The target is sporulation protein YabP from Eubacteriales.

Target sequence: MSEIPKGKNHTLMLDARGKLVLTGAEDVSGFNEETVSVLTSCGRLIIKGERLHIDKLNLESGDVSIDGRINAMQYIGNDNSKSRLSKLFK

Starting minibinder: SAATRRLRWKRRRLLLLTIEVSKRIRQKFRRSPNRAARRDIADLIDEMEDLLAALDAAGNGVDTVRYFATAVEAAHQRFNGIRQRLYEAAAAQ

Modelled complex:
């Protein structure tokens, strides 16, 4: 069952800081209007912004799109991700 | 199978997160003049909580898990629509 590709390699495309389209998403571990946390094949990605929401979500293909005002995108290491997620989402 | 249980677990997590965000949106817009959107977000939260209970009671068959994956995605899209209506109403004030 694992021979079928789960999705594409991880890519990001940011359009006008208003739409972020990403591939290679493996999990969405948290979201609210200020923060989105996505586990990707290249690490855990923290997206910070305002009025964020997930417009398209297909974890089978690994395609995710996020709308809002994007202020920052940061990849974080796995050892601290649980503590950092707690901080981001209270 | 392990793959099916992982998919079920990921869908359950997404549903829980969508419920929590929806409750925060309901609270944020509790005084919105758009009464239909306020009712719609409350109804959606109730429906998603029922969906969560059904998911928790369901077996791990492939067709069952696929049904819930579709239902969770649909609920999330309904949330996006209601959220937009609430923001539009606030901008019109």
């Amino acid at each position: 069952m694992s021979e079928i590709p789960k999705g594409k390699n991880h890519t990001l495309m940011l359009d006008a800081r208003g739409k972020l389209v990403l591939t290679g998403a493996e999990d969405v571990s948290g979201f609210n209007e200020e923060t989105v946390s996505v586990l990707t094949s290249c690490g855990r990605l923290i997206i910070k912004g305002e009025r964020l929401h997930i417009d398209k979500l297909n974890l089978e293909s690994g395609d995710v799109s996020i709308d809002g005002r994007i202020n920052a995108m940061q990849y974080i290491g796995n050892d601290n991700s649980k503590s950092r997620l707690s901080k981001l989402f209270k | 199978s392990a793959a099916t249980r992982r998919l079920r677990w990921k869908r359950r997590r997404l549903l829980l997160l969508t419920i929590e965000v929806s409750k925060r949106i309901r609270q944020k817009f509790r005084r919105s003049p758009n009464r239909a959107a306020r009712r719609d977000i409350a109804d959606l939260i109730d429906e998603m909580e029922d969906l969560l209970a059904a998911l928790d009671a369901a077996g791990n068959g492939v067709d069952t898990v696929r049904y819930f994956a579709t239902a969770v995605e649909a609920a999330h899209q309904r949330f996006n629509g209601i959220r937009q209506r609430l923001y539009e109403a606030a901008a019109a004030q």

All structures and effects on binding described here come from a structure prediction model, so they are presumably sensible estimates, but none has been measured.

## Variant 1: R11T

What happens when the binder's R11, in helix 1, becomes a small, neutral threonine?

Prediction: R11T ranks far better than the starting design and becomes the reference, the design on which further mutations are made. The arginine only grazes target L59 and E60, whereas threonine rests against L59. Nearby, binder L7 gains contact with both of those residues, and a hydrogen bond to the backbone of target E26 passes from binder K10 to R6. A shorter side chain may let the helix settle against this target loop.

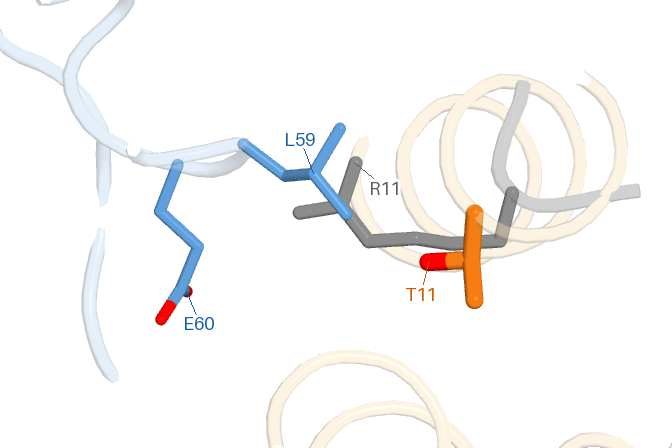
R11T beside target L59 and E60, with the old side chain in gray, the new one in orange and target residues in blue. Only one of the repeated predictions is pictured each time, with dashes for its possible hydrogen bonds; the text follows the consensus of the predictions, so the two can differ.

## Variant 2: V21N

Further along helix 1, how does a polar asparagine compare with the hydrophobic V21?

Prediction: By the model, V21N is far more likely to bind, and it joins R11T in the reference. Both side chains lie against target F31, but asparagine also forms a hydrogen bond to its backbone. Valine has no side-chain group that can pair with an exposed strand backbone, so this added bond plausibly explains the gain.

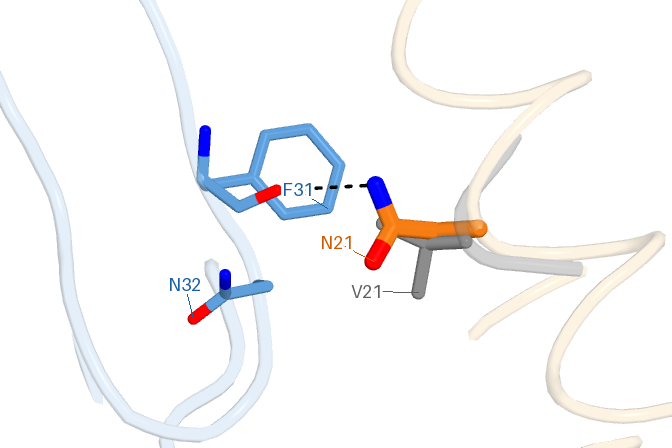
V21N with target F31 and N32.

## Variant 3: L17I

Does it matter if L17 in binder helix 1 is replaced by its isomer, isoleucine?

Prediction: L17I ranks worse, so leucine stays. Leucine contacts target G30 and F31, while isoleucine keeps only F31, which binder L14 now touches too. Isoleucine branches closer to the backbone, and that shape probably fits this strand less well.

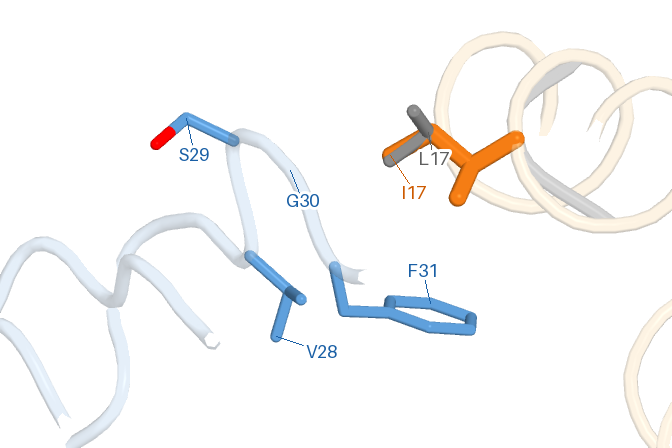
L17I with target V28, S29, G30 and F31.

## Variant 4: V62L

What comes of lengthening V62, in binder helix 3, to leucine?

Prediction: The ranking hardly moves with V62L, and the reference is unchanged. Valine touches target S2 and I4, and leucine adds E3. These residues lie at the start of the target chain, and because chain ends are often mobile, extra contact there may be worth little.

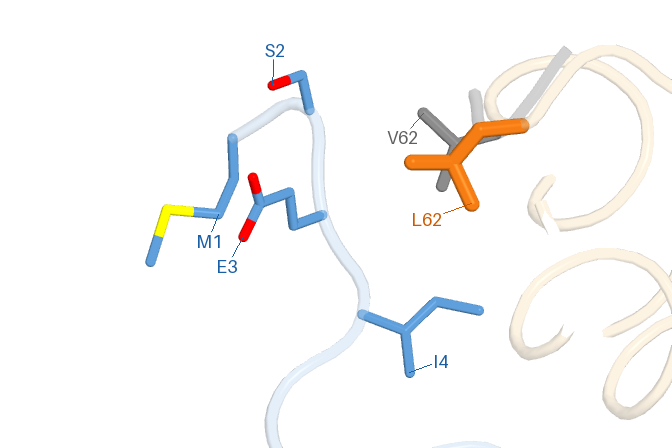
V62L with target M1, S2, E3 and I4.

## Variant 5: R83Y

How does the binder fare with tyrosine in place of R83 in helix 3?

Prediction: R83Y is far less likely to bind, by the model, and is set aside. Arginine forms a salt bridge with target E33 and hydrogen bonds to H53 and the R51 backbone, although it sits near the positive charge of R51. Tyrosine keeps the backbone bond and the packing against H53, but loses the H53 hydrogen bond and meets E33 with a neutral group. The lost charge pairing and bond seem to outweigh both the relief from repulsion and new contacts between binder L17 and target V28 and S29.

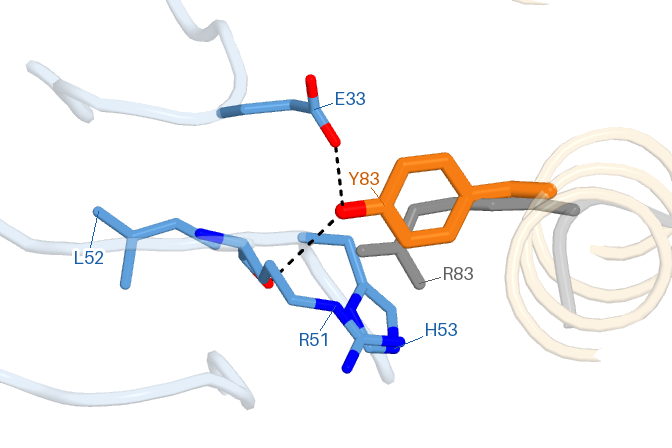
R83Y with target E33, R51, L52 and H53.

## Variant 6: K28R

What if K28 in binder helix 1 becomes arginine, another positive residue?

Prediction: K28R ranks about level with the reference, which keeps its lysine. Either side chain makes a salt bridge with target E33, suggesting that the two ways of presenting a positive charge serve equally here.

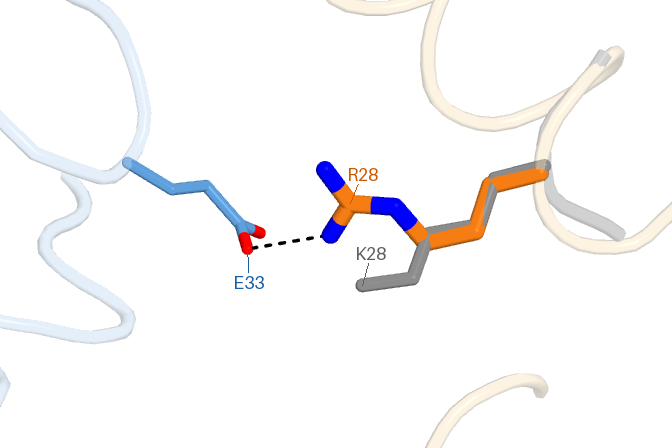
K28R with target E33.

## Variant 7: T11V

Valine has nearly the shape of threonine, with a methyl in place of the hydroxyl. How does it do at binder position 11?

Prediction: T11V ranks worse, and threonine is retained. Valine still sits against target L59, but neighboring binder K10 loses the hydrogen bond it makes to the L59 backbone in the reference. Small size thus appears to be only part of threonine's advantage, and its hydroxyl may help maintain the local arrangement.

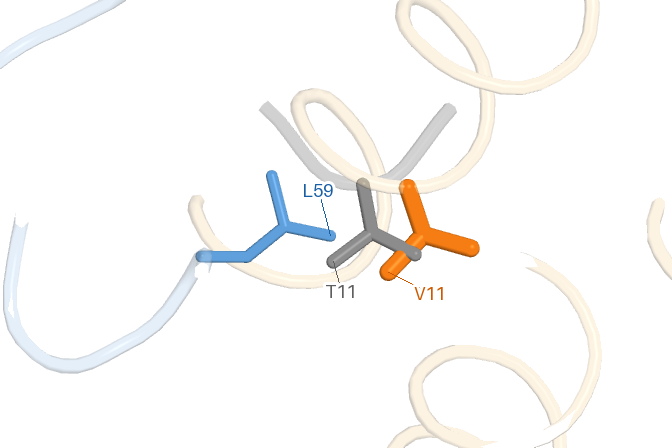
T11V with target L59.

## Variant 8: R13Y

What is the effect of exchanging R13, in binder helix 1, for an aromatic tyrosine?

Prediction: The model makes R13Y far less likely to bind, so it is not kept. Arginine lies along target D27 and S29, with a salt bridge to D27 and a hydrogen bond to the S29 backbone. Tyrosine preserves that hydrogen bond and touches V28 and S29, but gives up D27. Binder T11 also loses contact with target L59. Removing the partner of an acidic residue is a likely part of the cost.

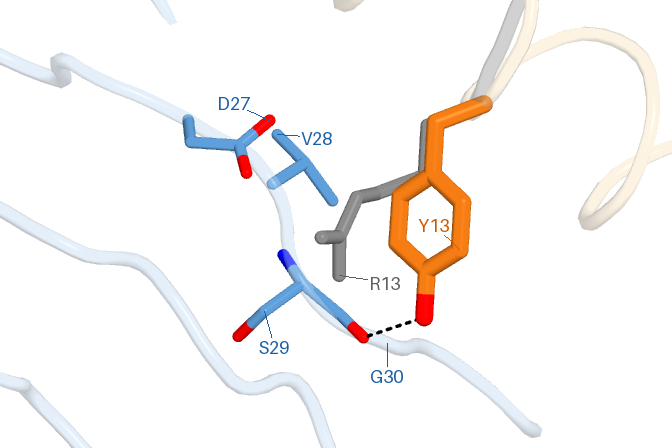
R13Y with target D27, V28, S29 and G30.

## Variant 9: L7A

Alanine is small and favors helices. What does it do in place of L7, early in binder helix 1?

Prediction: With L7A the design ranks far worse, and the reference stands. Leucine reaches target I4, L59 and E60, while alanine has no lasting contact. Binder T11 also leaves target L59, binder K10 shifts its hydrogen bond from the backbone of L59 to that of E26, and binder R13 loses its bond to target S29. The leucine probably anchors this end of the helix.

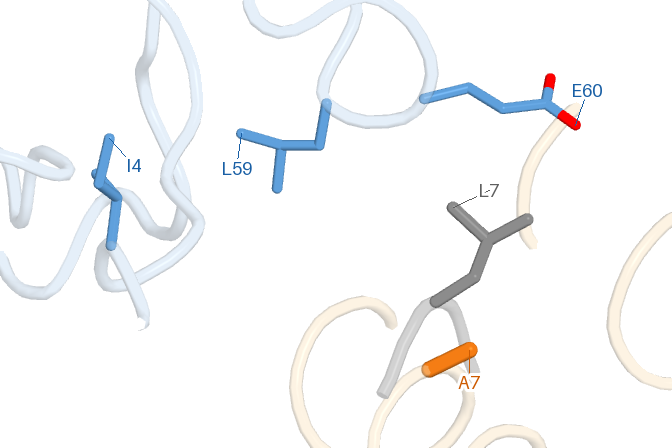
L7A with target I4, L59 and E60.

## Variant 10: D63K

What follows from reversing the charge of D63 in binder helix 3 with a lysine?

Prediction: By the model, D63K is about as likely to bind as the reference, and it is not carried forward. Neither side chain holds a consistent contact with the target, which is presumably why the charge makes so little difference.

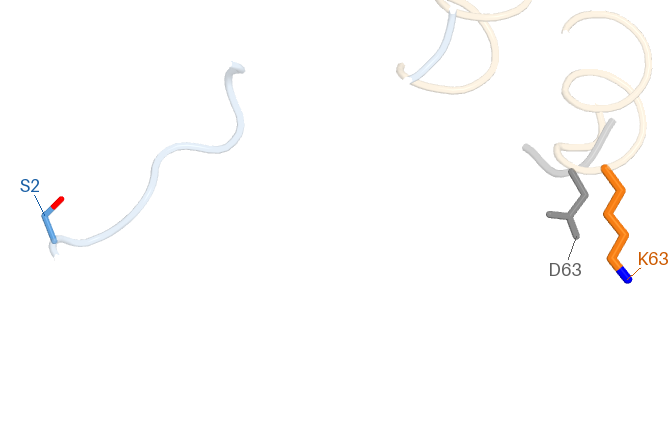
D63K with target S2.

## Variant 11: L14G

How does the design respond when L14 in binder helix 1 becomes glycine?

Prediction: L14G ranks far worse and is dropped. Leucine nestles against target L57 and L59, which glycine scarcely reaches. Binder R13 also loses target S29, and binder L17 loses G30, although some new contacts appear elsewhere. Removing the side chain probably leaves a gap over a hydrophobic patch, and glycine may also loosen the helix.

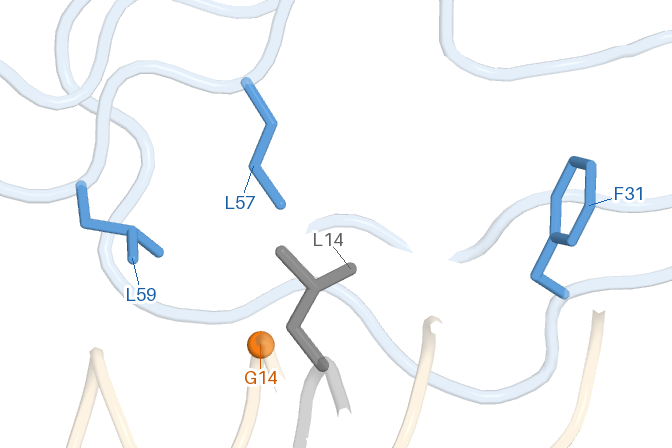
L14G with target F31, L57 and L59.

## Variant 12: T4L

Near the start of binder helix 1, what does a larger, hydrophobic leucine do in place of T4?

Prediction: T4L leaves the ranking essentially unchanged, so the reference keeps threonine. T4 only brushes target I4, and leucine finds no regular partner. This position seems too peripheral for the added bulk to count.

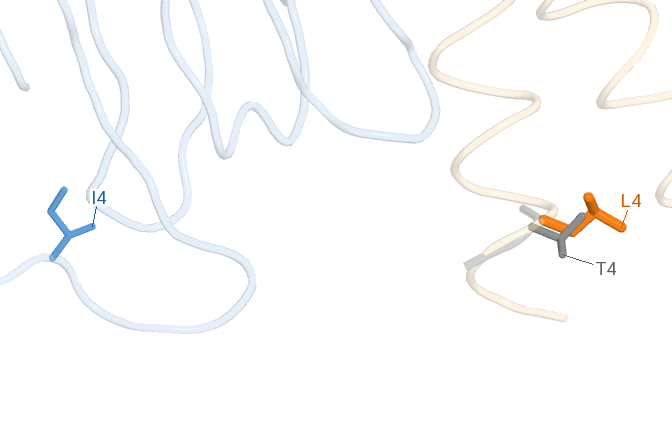
T4L with target I4.

## Variant 13: R13M

Methionine is long and flexible like arginine, but uncharged. How does it compare at binder position 13?

Prediction: R13M is less likely to bind, by the model, and arginine remains. Methionine makes only glancing contact with target V28 and S29. The D27 salt bridge and the S29 backbone bond are gone, and binder T11 again loses target L59. Together with R13Y, this suggests that the site rewards arginine's charged tip more than bulk alone.

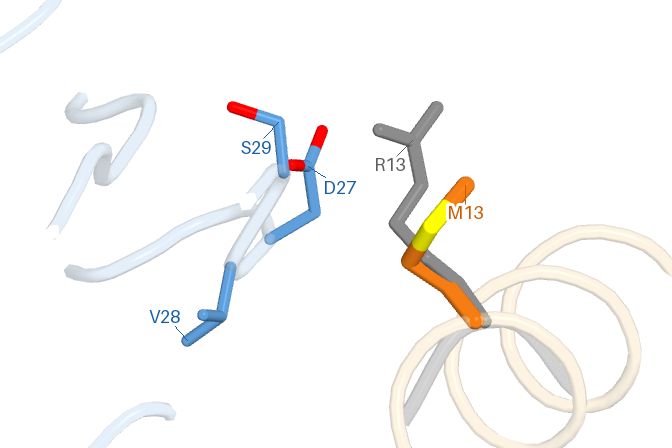
R13M with target D27, V28 and S29.

## Variant 14: L14F

What if the binder's L14 is replaced with the larger ring of phenylalanine?

Prediction: L14F ranks better and enters the reference alongside R11T and V21N. Phenylalanine keeps leucine's contacts with target L57 and L59 and extends to V28, F31 and I54. Binder L17 also gains target V28. The ring appears to cover the hydrophobic patch more fully, which fits the order at this position: glycine below leucine, and leucine below phenylalanine.

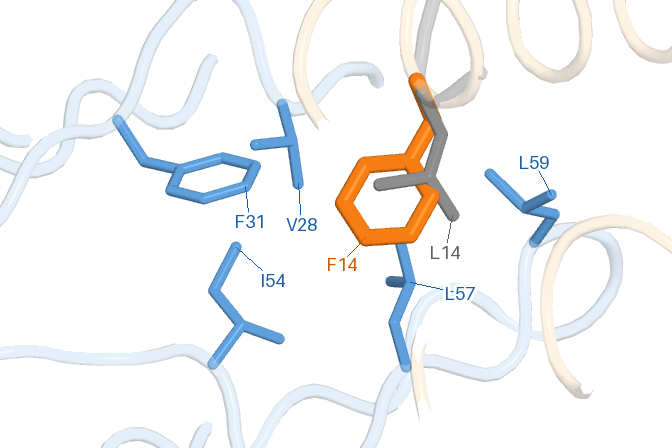
L14F with target V28, F31, I54, L57 and L59.

## Variant 15: L17I with F14

With F14 now one helical turn away, how does isoleucine fare at binder position 17?

Prediction: Once again L17I ranks worse, and leucine is kept. Leucine here touches target V28, G30 and F31, whereas isoleucine touches S29 and F31. Contact with G30 disappears in both backgrounds, so leucine may be better shaped to reach the space above this glycine.

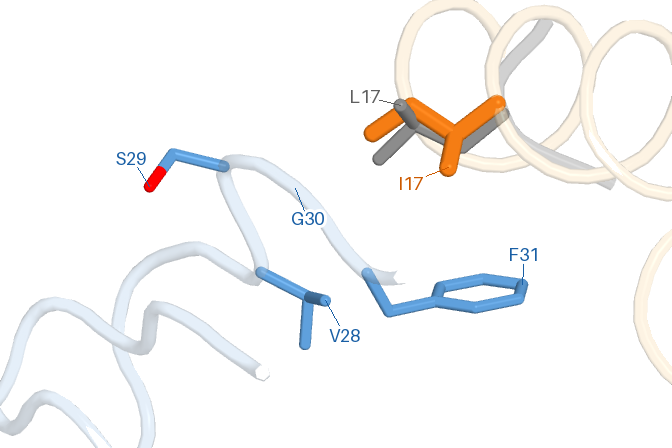
L17I in the F14 background, with target V28, S29, G30 and F31.

## Variant 16: Q77D

What happens when the neutral Q77 of binder helix 3 becomes a negative aspartate?

Prediction: Q77D ranks much the same as the reference and is not adopted. Glutamine forms a hydrogen bond to the backbone of target D55, while aspartate instead makes a salt bridge with target K56. One polar interaction replaces another, apparently of similar value.

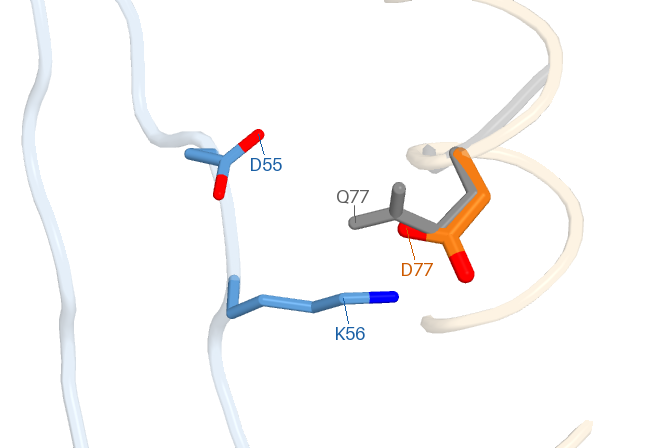
Q77D with target D55 and K56.

## Variant 17: T18H

How does a histidine ring do in place of T18 in binder helix 1?

Prediction: T18H is far less likely to bind, by the model, and threonine stays. Both residues merely skim target F31, so their own contacts do not explain the result. Among several shifts elsewhere, binder N21 loses its hydrogen bond to the F31 backbone, and binder H76 trades packing against F31 for target I54. The bulkier ring may disturb how its neighbors meet F31.

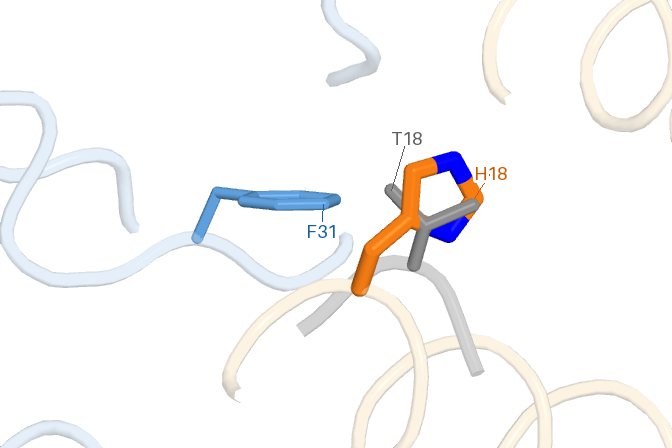
T18H with target F31.

## What the target favors

The best design of the series carries R11T, V21N and L14F. It ranks far better than the start, and its interface is predicted with confidence.

Final sequence: SAATRRLRWKTRRFLLLTIENSKRIRQKFRRSPNRAARRDIADLIDEMEDLLAALDAAGNGVDTVRYFATAVEAAHQRFNGIRQRLYEAAAAQ

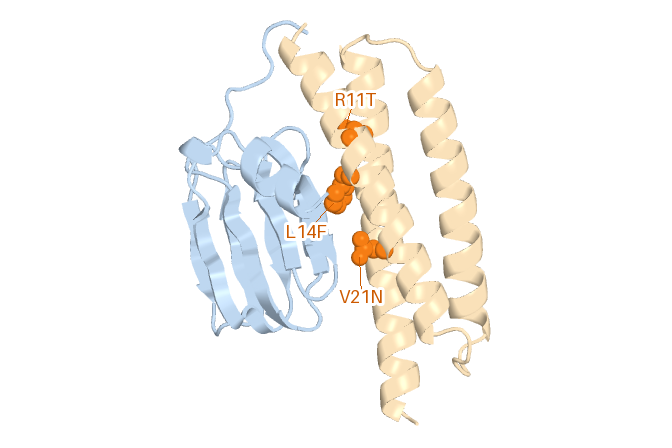
The final complex, with the target in pale blue, the binder in pale orange and the side chains changed by R11T, L14F and V21N as orange spheres.

The predictions favor a binder that covers the target's hydrophobic V28, F31, I54, L57 and L59 with well-fitted side chains. On helix 1, that means a large aromatic residue at position 14, leucine at 17 over target G30 and F31, and leucine at 7 with a compact, polar threonine at 11 against the L59 loop.

Around this patch, they favor hydrogen bonds to the target's backbone and positive partners for its acidic residues. Binder N21 bonds to the F31 backbone, R13 pairs with target D27, and R83 pairs with target E33. Binder E73, H76 and N80 add backbone bonds from helix 3 in the final model, though no variant tests them.

The predictions argue against stripping the side chains at binder positions 7 and 14, replacing the arginines at 13 and 83 with neutral residues, and placing isoleucine at 17, histidine at 18, or arginine or valine at 11. The mutations tried at the peripheral positions 4, 62 and 63 make little predicted difference, as do those at 28 and 77 that preserve or exchange a polar interaction.